Student: The target is a helix-turn-helix domain-containing protein from Pseudomonadota.

Target sequence: MIPDPTPETISTERKQAGHTQSQASAAVGVTARAWQQYESGDRSMPDAAWWLYLLRVGRITLADLPAIPERQRAAVRGR

Starting antibody Fv: VH: EVQLVESGGGLVKPGGSLKLSCAASGFTFSNHAMSWVRQSPEKRLEWVATIGLFGDMIYYPDSVKGRFTISRDNAKNTLYLQMSSLRSDDTAIYYCTRLTNPPYPMDYWGQGTILTVSS VL: DIVVTQSPKFMSTSAGDRVSITCKARQDIGLYINWYQQKPGQSPKLLIYRASTRHTGVPDRFTGSGSGTDFTLTISSVQSEDVADYFCQQSSLSSSTFGAGTKLELK

This is the structural model for those sequences.
Amino acid sequence: MIPDPTPETISTERKQAGHTQSQASAAVGVTARAWQQYESGDRSMPDAAWWLYLLRVGRITLADLPAIPERQRAAVRGR
Amino acid sequence: EVQLVESGGGLVKPGGSLKLSCAASGFTFSNHAMSWVRQSPEKRLEWVATIGLFGDMIYYPDSVKGRFTISRDNAKNTLYLQMSSLRSDDTAIYYCTRLTNPPYPMDYWGQGTILTVSS
Amino acid sequence: DIVVTQSPKFMSTSAGDRVSITCKARQDIGLYINWYQQKPGQSPKLLIYRASTRHTGVPDRFTGSGSGTDFTLTISSVQSEDVADYFCQQSSLSSSTFGAGTKLELK
Repeated sequence: MIPDPTPETISTERKQAGHTQSQASAAVGVTARAWQQYESGDRSMPDAAWWLYLLRVGRITLADLPAIPERQRAAVRGR
Repeated sequence: EVQLVESGGGLVKPGGSLKLSCAASGFTFSNHAMSWVRQSPEKRLEWVATIGLFGDMIYYPDSVKGRFTISRDNAKNTLYLQMSSLRSDDTAIYYCTRLTNPPYPMDYWGQGTILTVSS
Repeated sequence: DIVVTQSPKFMSTSAGDRVSITCKARQDIGLYINWYQQKPGQSPKLLIYRASTRHTGVPDRFTGSGSGTDFTLTISSVQSEDVADYFCQQSSLSSSTFGAGTKLELK
């Protein structure tokens, strides 16, 4: 369903969309340097940026998003 | 069943404008990127516009950039192509196409609507 | 824009023959080639996507192959209903280019 954001998968999905690293980073509001680091493996891509990218390029739909983990559900509700 | 129905084609003089529509049914329109592709009298296929799911992620080739505007209304399941500054070499059949997952093949095409640009 | 060069432009063959149509990309495009069939008087229809995957309902006699820059559509035993124009397409979300087409006729 949702592919894991490994450096190789991130690069493959970007190239399939026909994006430069600058275009891809802009689509999710990160710097081009951060995106370059995601693809080199120097920096882990946050799930939120990954899911947003996949949504914007049409790789997934909202129904594909994973459920909020139980520990994080408590944080979201308990404010 | 998936259906894409184009309308709005016609005869236009050079420099004129025309807006095409494509009514979509049989699928969740908002889950798909959409494109317009034209076919010349010589049968050459040319991609002319793509729009992403949310009405952003809009792309054009240089041949139409600045003259054509793609848009969509997800509430009405309708895709649009606003064309202006038309030239004789814009004469073609215009197809509405649905894109699916990478590498974004056009898995459904409409019947097309004909644009003729002539003096 | 990634230019793709399709050959041959015309092909005249006999029913039952094996035919091949090639598509060459100017640069490495991985597996990002799709093939379309357009029968006389009809809109194009998706035939093969991602170089080798048949679209739903496409007969087994149609196979796609290749990667990188060189791609081939093969029809293993041409039928009368295969008389059509065939187009390859390099595609991404942001850009797309089509080959010039191949017209397949029966003798």

Tutor: All structures and effects discussed here are computed, and none has been confirmed by experiment.

Student: Numbering each chain sequentially, with H: for heavy, L: for light and no prefix for the target, what does H:M57L do? This CDR-H2 methionine rests against H19, R56 and V57.

Tutor: It is predicted to be neutral, so the parent sequence stays. Leucine keeps only the R56 contact, which suggests that the others add little.

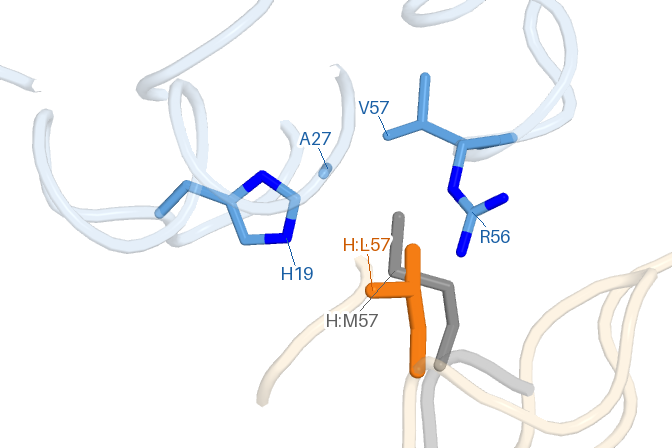
H:M57L beside target H19, A27, R56 and V57, with the old side chain gray, the new one orange and the target's residues blue. Each close-up shows one of several predicted models, with close polar atoms joined by dashes; the text goes by what most predictions agree on, which may be fewer bonds.

Student: What about L:S91N in CDR-L3, where the serine makes no consistent target contact?

Tutor: The mutation is predicted to be harmless but brings no gain, and is not kept. Asparagine doesn't engage the target either.

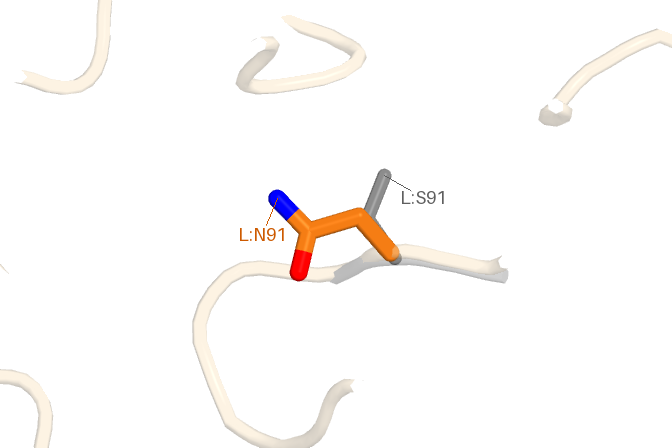
L:S91N, with no target residue near enough to draw.

Student: Its neighbor only grazes Q16, A17 and G18. How does L:S92M fare?

Tutor: The predicted effect is positive, and it enters the parent sequence. Methionine packs against Q16 and G18. Its long, flexible side chain probably covers surface at this helix end that serine can hardly reach.

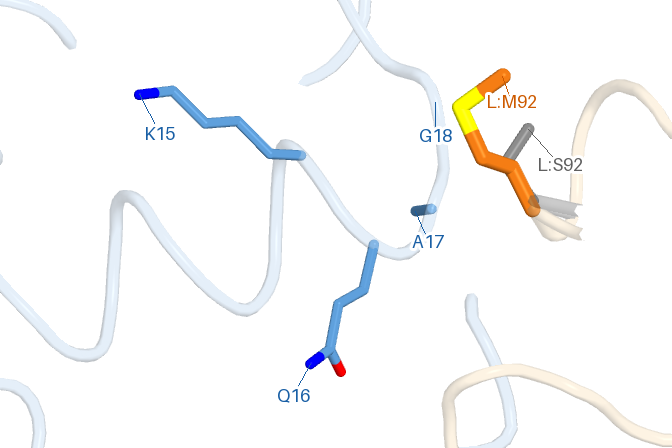
L:S92M with target K15, Q16, A17 and G18.

Student: And L:A51T? That CDR-L2 alanine has no lasting contact with the target.

Tutor: It is predicted to be beneficial and is carried forward. Threonine makes no lasting contact either, so the contacts don't explain the gain.

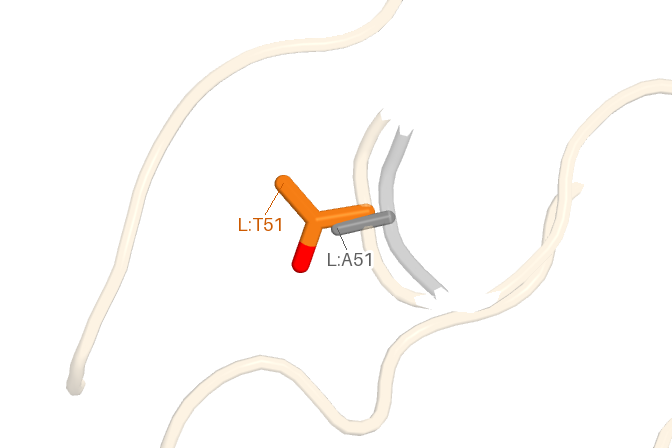
L:A51T, with no target residue within drawing range.

Student: In CDR-H2, H:L53 lies against G58. What happens with H:L53Q?

Tutor: This variant is expected to be a much stronger binder and becomes the parent sequence. Glutamine hydrogen-bonds to the backbone of L55 and I60, while H:F54 gains packing against L62. Backbone groups left available where a helix gives way to a loop likely suit an amide, whereas leucine cannot bond to them.

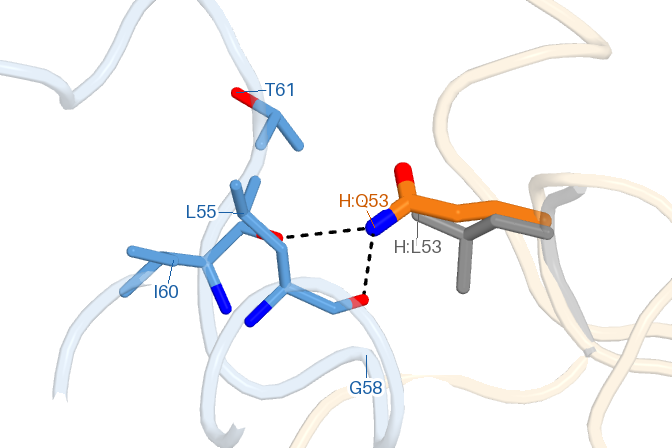
H:L53Q with target L55, G58, I60 and T61.

Student: How about H:P103G + L:Y32W? The CDR-H3 proline brushes Q16, and the CDR-L1 tyrosine packs against it.

Tutor: Together they are predicted to be helpful, and both are kept. Glycine still brushes Q16, and tryptophan packs against it. Nearby, H:P102 loses Q16 and R59, while H:N101 gains a hydrogen bond to the G58 backbone and packs against R59. Glycine's flexibility may let CDR-H3 resettle, but this variant cannot apportion the credit.

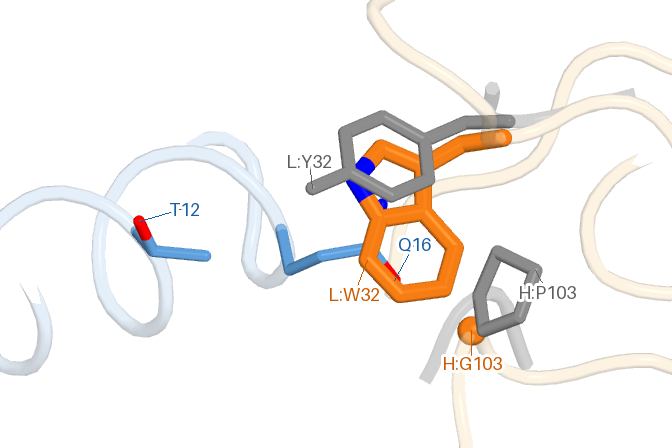
H:P103G + L:Y32W with target T12 and Q16.

Student: In CDR-L3, L:L93 now has a backbone-to-backbone hydrogen bond with Q16 and nestles against A17 and V57. What does L:L93V do?

Tutor: It is predicted to be strongly deleterious and is dropped. No reliable binding arrangement emerges, so there are no new contacts to read. Valine is also hydrophobic, but shorter and branched next to the backbone, so leucine's reach and shape probably matter.

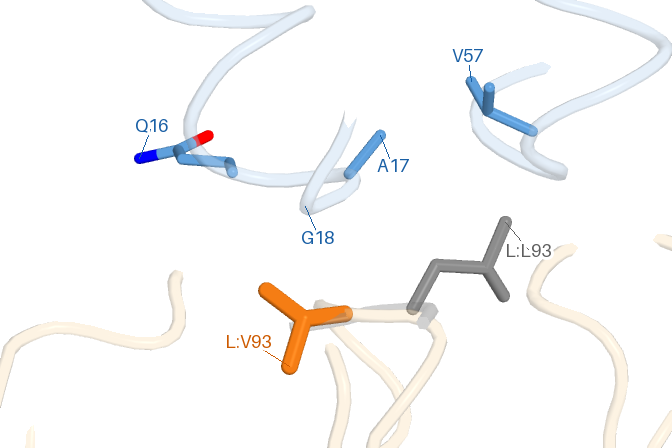
L:L93V with target Q16, A17, G18 and V57.

Student: What of H:Y59W + L:L93D? The CDR-H2 tyrosine hydrogen-bonds to H19, and the leucine has the contacts just described.

Tutor: The predicted effect is sharply negative, leaving the parent sequence unchanged. The placement of the antibody is uncertain. Aspartate would put a charge against nonpolar A17 and V57, and tryptophan lacks tyrosine's hydroxyl. Either or both could be responsible.

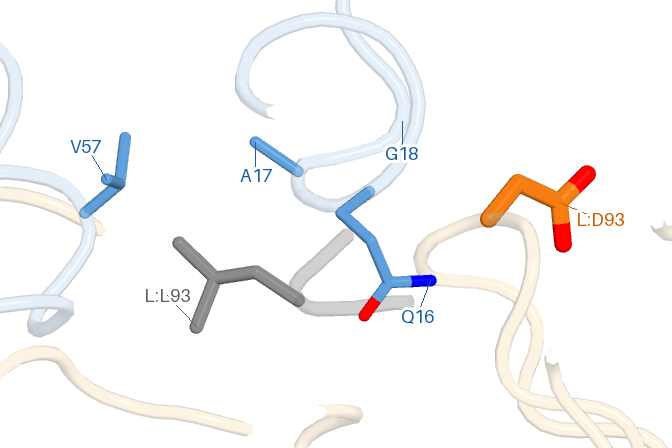
L:L93D from this variant, overlaid on the parent's pose, with target Q16, A17, G18 and V57.

Student: Suppose the tyrosine that bonds to H19 changes alone, as H:Y59H?

Tutor: That is expected to be a weaker binder, so tyrosine stays. Histidine holds no consistent target contact. It can form hydrogen bonds, but is probably too short to put a polar atom where the hydroxyl sits.

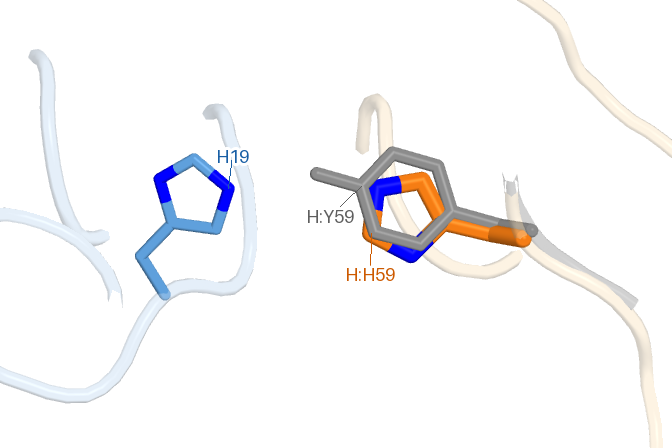
H:Y59H with target H19.

Student: In CDR-H3, H:Y104 packs against Q16 and hydrogen-bonds to the V57 backbone. What about H:Y104L?

Tutor: This mutation is predicted to be harmful and is set aside. Leucine preserves the Q16 packing but has no polar group to offer the V57 backbone, and that missing bond is the likely cost.

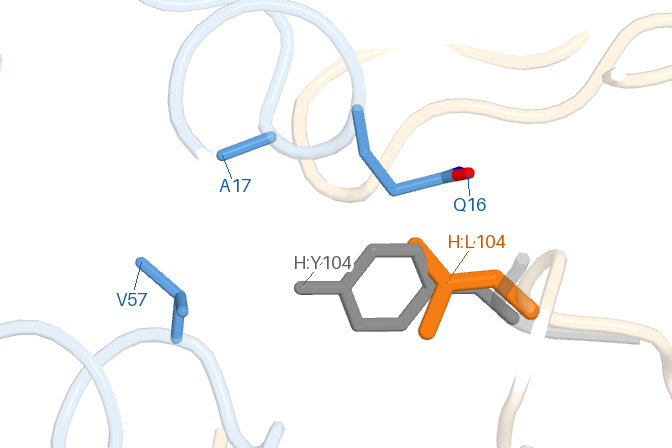
H:Y104L with target Q16, A17 and V57.

Student: And L:W32S, replacing the tryptophan that lies against Q16?

Tutor: It is predicted to be neutral, and the parent sequence retains tryptophan. Serine has no regular contact with the target, so a large ring here seems dispensable. That hints that the earlier paired gain owes more to H:P103G, although no variant tests that mutation alone.

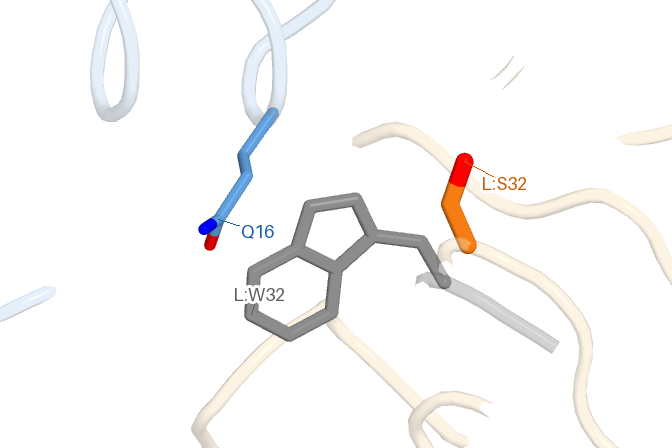
L:W32S with target Q16.

Student: In CDR-L3, L:S94 bonds backbone to backbone with A17, also hydrogen-bonds to the backbone of A17 and G18, and packs against G18. What does L:S94A do?

Tutor: A far weaker binder is expected, so serine stays. The complex has no dependable arrangement. Alanine differs only in lacking the hydroxyl, which suggests that this group's bonds help anchor the loop to the target's backbone.

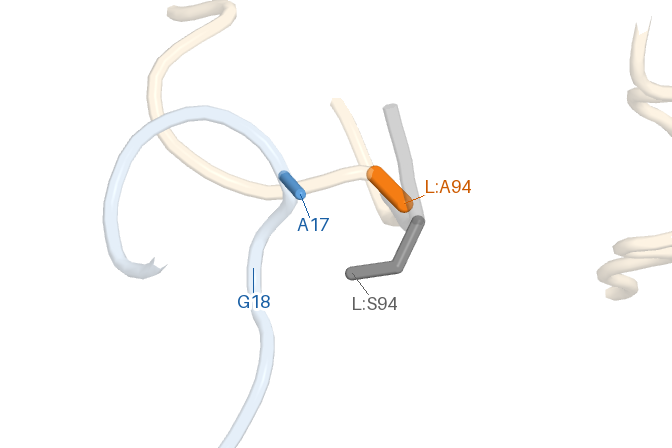
L:S94A overlaid on the parent's pose, with target A17 and G18.

Student: How does L:S91R + L:L93D fare? The serine now just skims Q16, while the leucine bonds to Q16 through its backbone and rests on A17 and V57.

Tutor: The pair is predicted to be very harmful and is discarded. No binding geometry can be trusted. Losing leucine may be enough, as the valine variant suggests, so arginine's own effect is unknown.

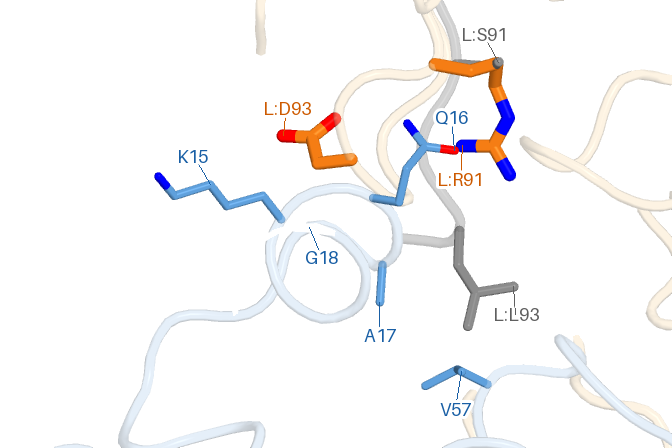
L:S91R + L:L93D overlaid on the parent's pose, with target K15, Q16, A17, G18 and V57.

Student: What about H:Y59S + L:S94T? The tyrosine bonds to H19, and the serine to the backbone of A17 and G18.

Tutor: The predicted effect is strongly negative, and neither mutation is kept. Again the docking is uncertain. Both new residues have a hydroxyl, but serine may fall short of H19, and threonine's extra methyl may crowd the turn at G18. Their shares cannot be separated.

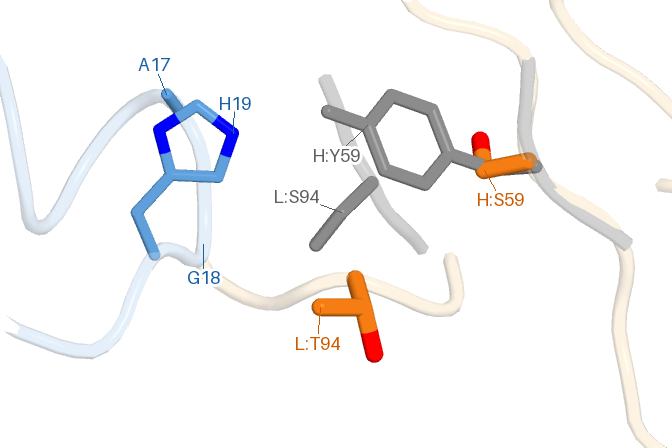
H:Y59S + L:S94T overlaid on the parent's pose, with target A17, G18 and H19.

Student: And H:Q53V, where glutamine hydrogen-bonds to the backbone of L55 and I60?

Tutor: It is predicted to be highly deleterious, so glutamine stays. Valine only grazes L55, R56 and G58. H:F54 loses L62 and gains R56, while H:M57 picks up H19 and V57, apparently without compensating. Like leucine, valine has no side-chain polar group, which supports the idea that this site rewards hydrogen bonding.

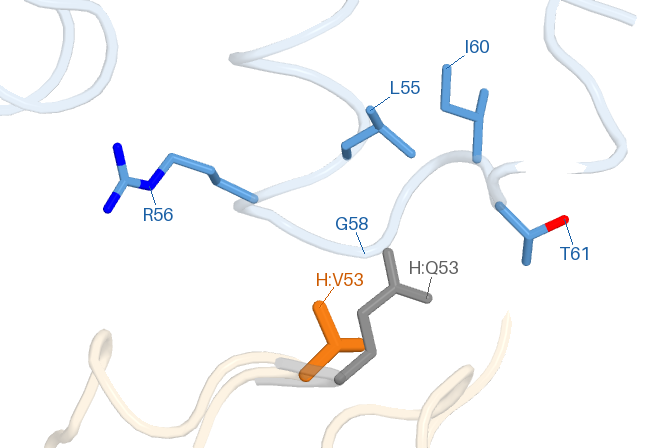
H:Q53V with target L55, R56, G58, I60 and T61.

Student: Which design ranks best overall?

Tutor: The one carrying H:L53Q + H:P103G + L:Y32W + L:A51T + L:S92M. It is expected to be a much stronger binder than the start, and its interface is predicted with confidence.

Final sequence: VH: EVQLVESGGGLVKPGGSLKLSCAASGFTFSNHAMSWVRQSPEKRLEWVATIGQFGDMIYYPDSVKGRFTISRDNAKNTLYLQMSSLRSDDTAIYYCTRLTNPGYPMDYWGQGTILTVSS VL: DIVVTQSPKFMSTSAGDRVSITCKARQDIGLWINWYQQKPGQSPKLLIYRTSTRHTGVPDRFTGSGSGTDFTLTISSVQSEDVADYFCQQSMLSSSTFGAGTKLELK

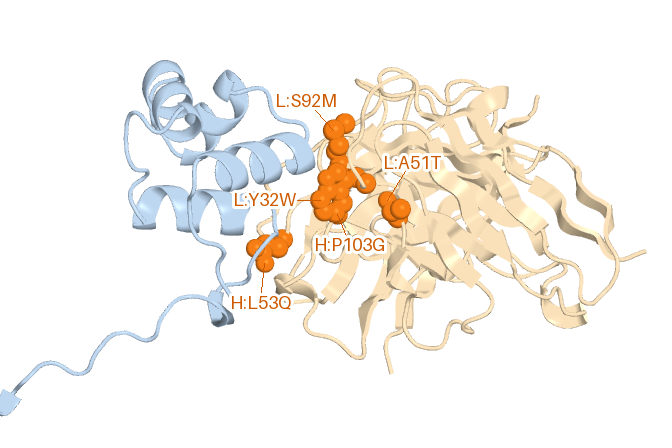
The whole final complex, with the target pale blue, the binder pale orange and side chains that differ from the start as orange spheres.

Student: What does this target want from a binder?

Tutor: The predictions favor hydrogen bonds and close packing along two stretches, Q16 to H19 and L55 to L62, with many of the bonds going to the target's backbone.

Along the first, they favor the small hydroxyl side chain of L:S94 at A17 and G18, the long reach of H:Y59 to H19, and methionine at L:92 over Q16 and G18. Along the second, they favor glutamine at H:53 for the L55 and I60 backbone. Bridging the stretches are L:L93, on A17 and V57, and H:Y104, which packs against Q16 while bonding to V57.

The modelled interface also includes a salt bridge from H:D56 to R56, H:F54 against L55 and L62, H:N101 at G58 and R59, and H:N31 against T61, though no variant mutates these residues. H:57 and L:32 tolerate some change. The predictions argue against nonpolar side chains at H:53, H:104 and L:94, a shorter one at H:59, and giving up leucine at L:93, even for valine.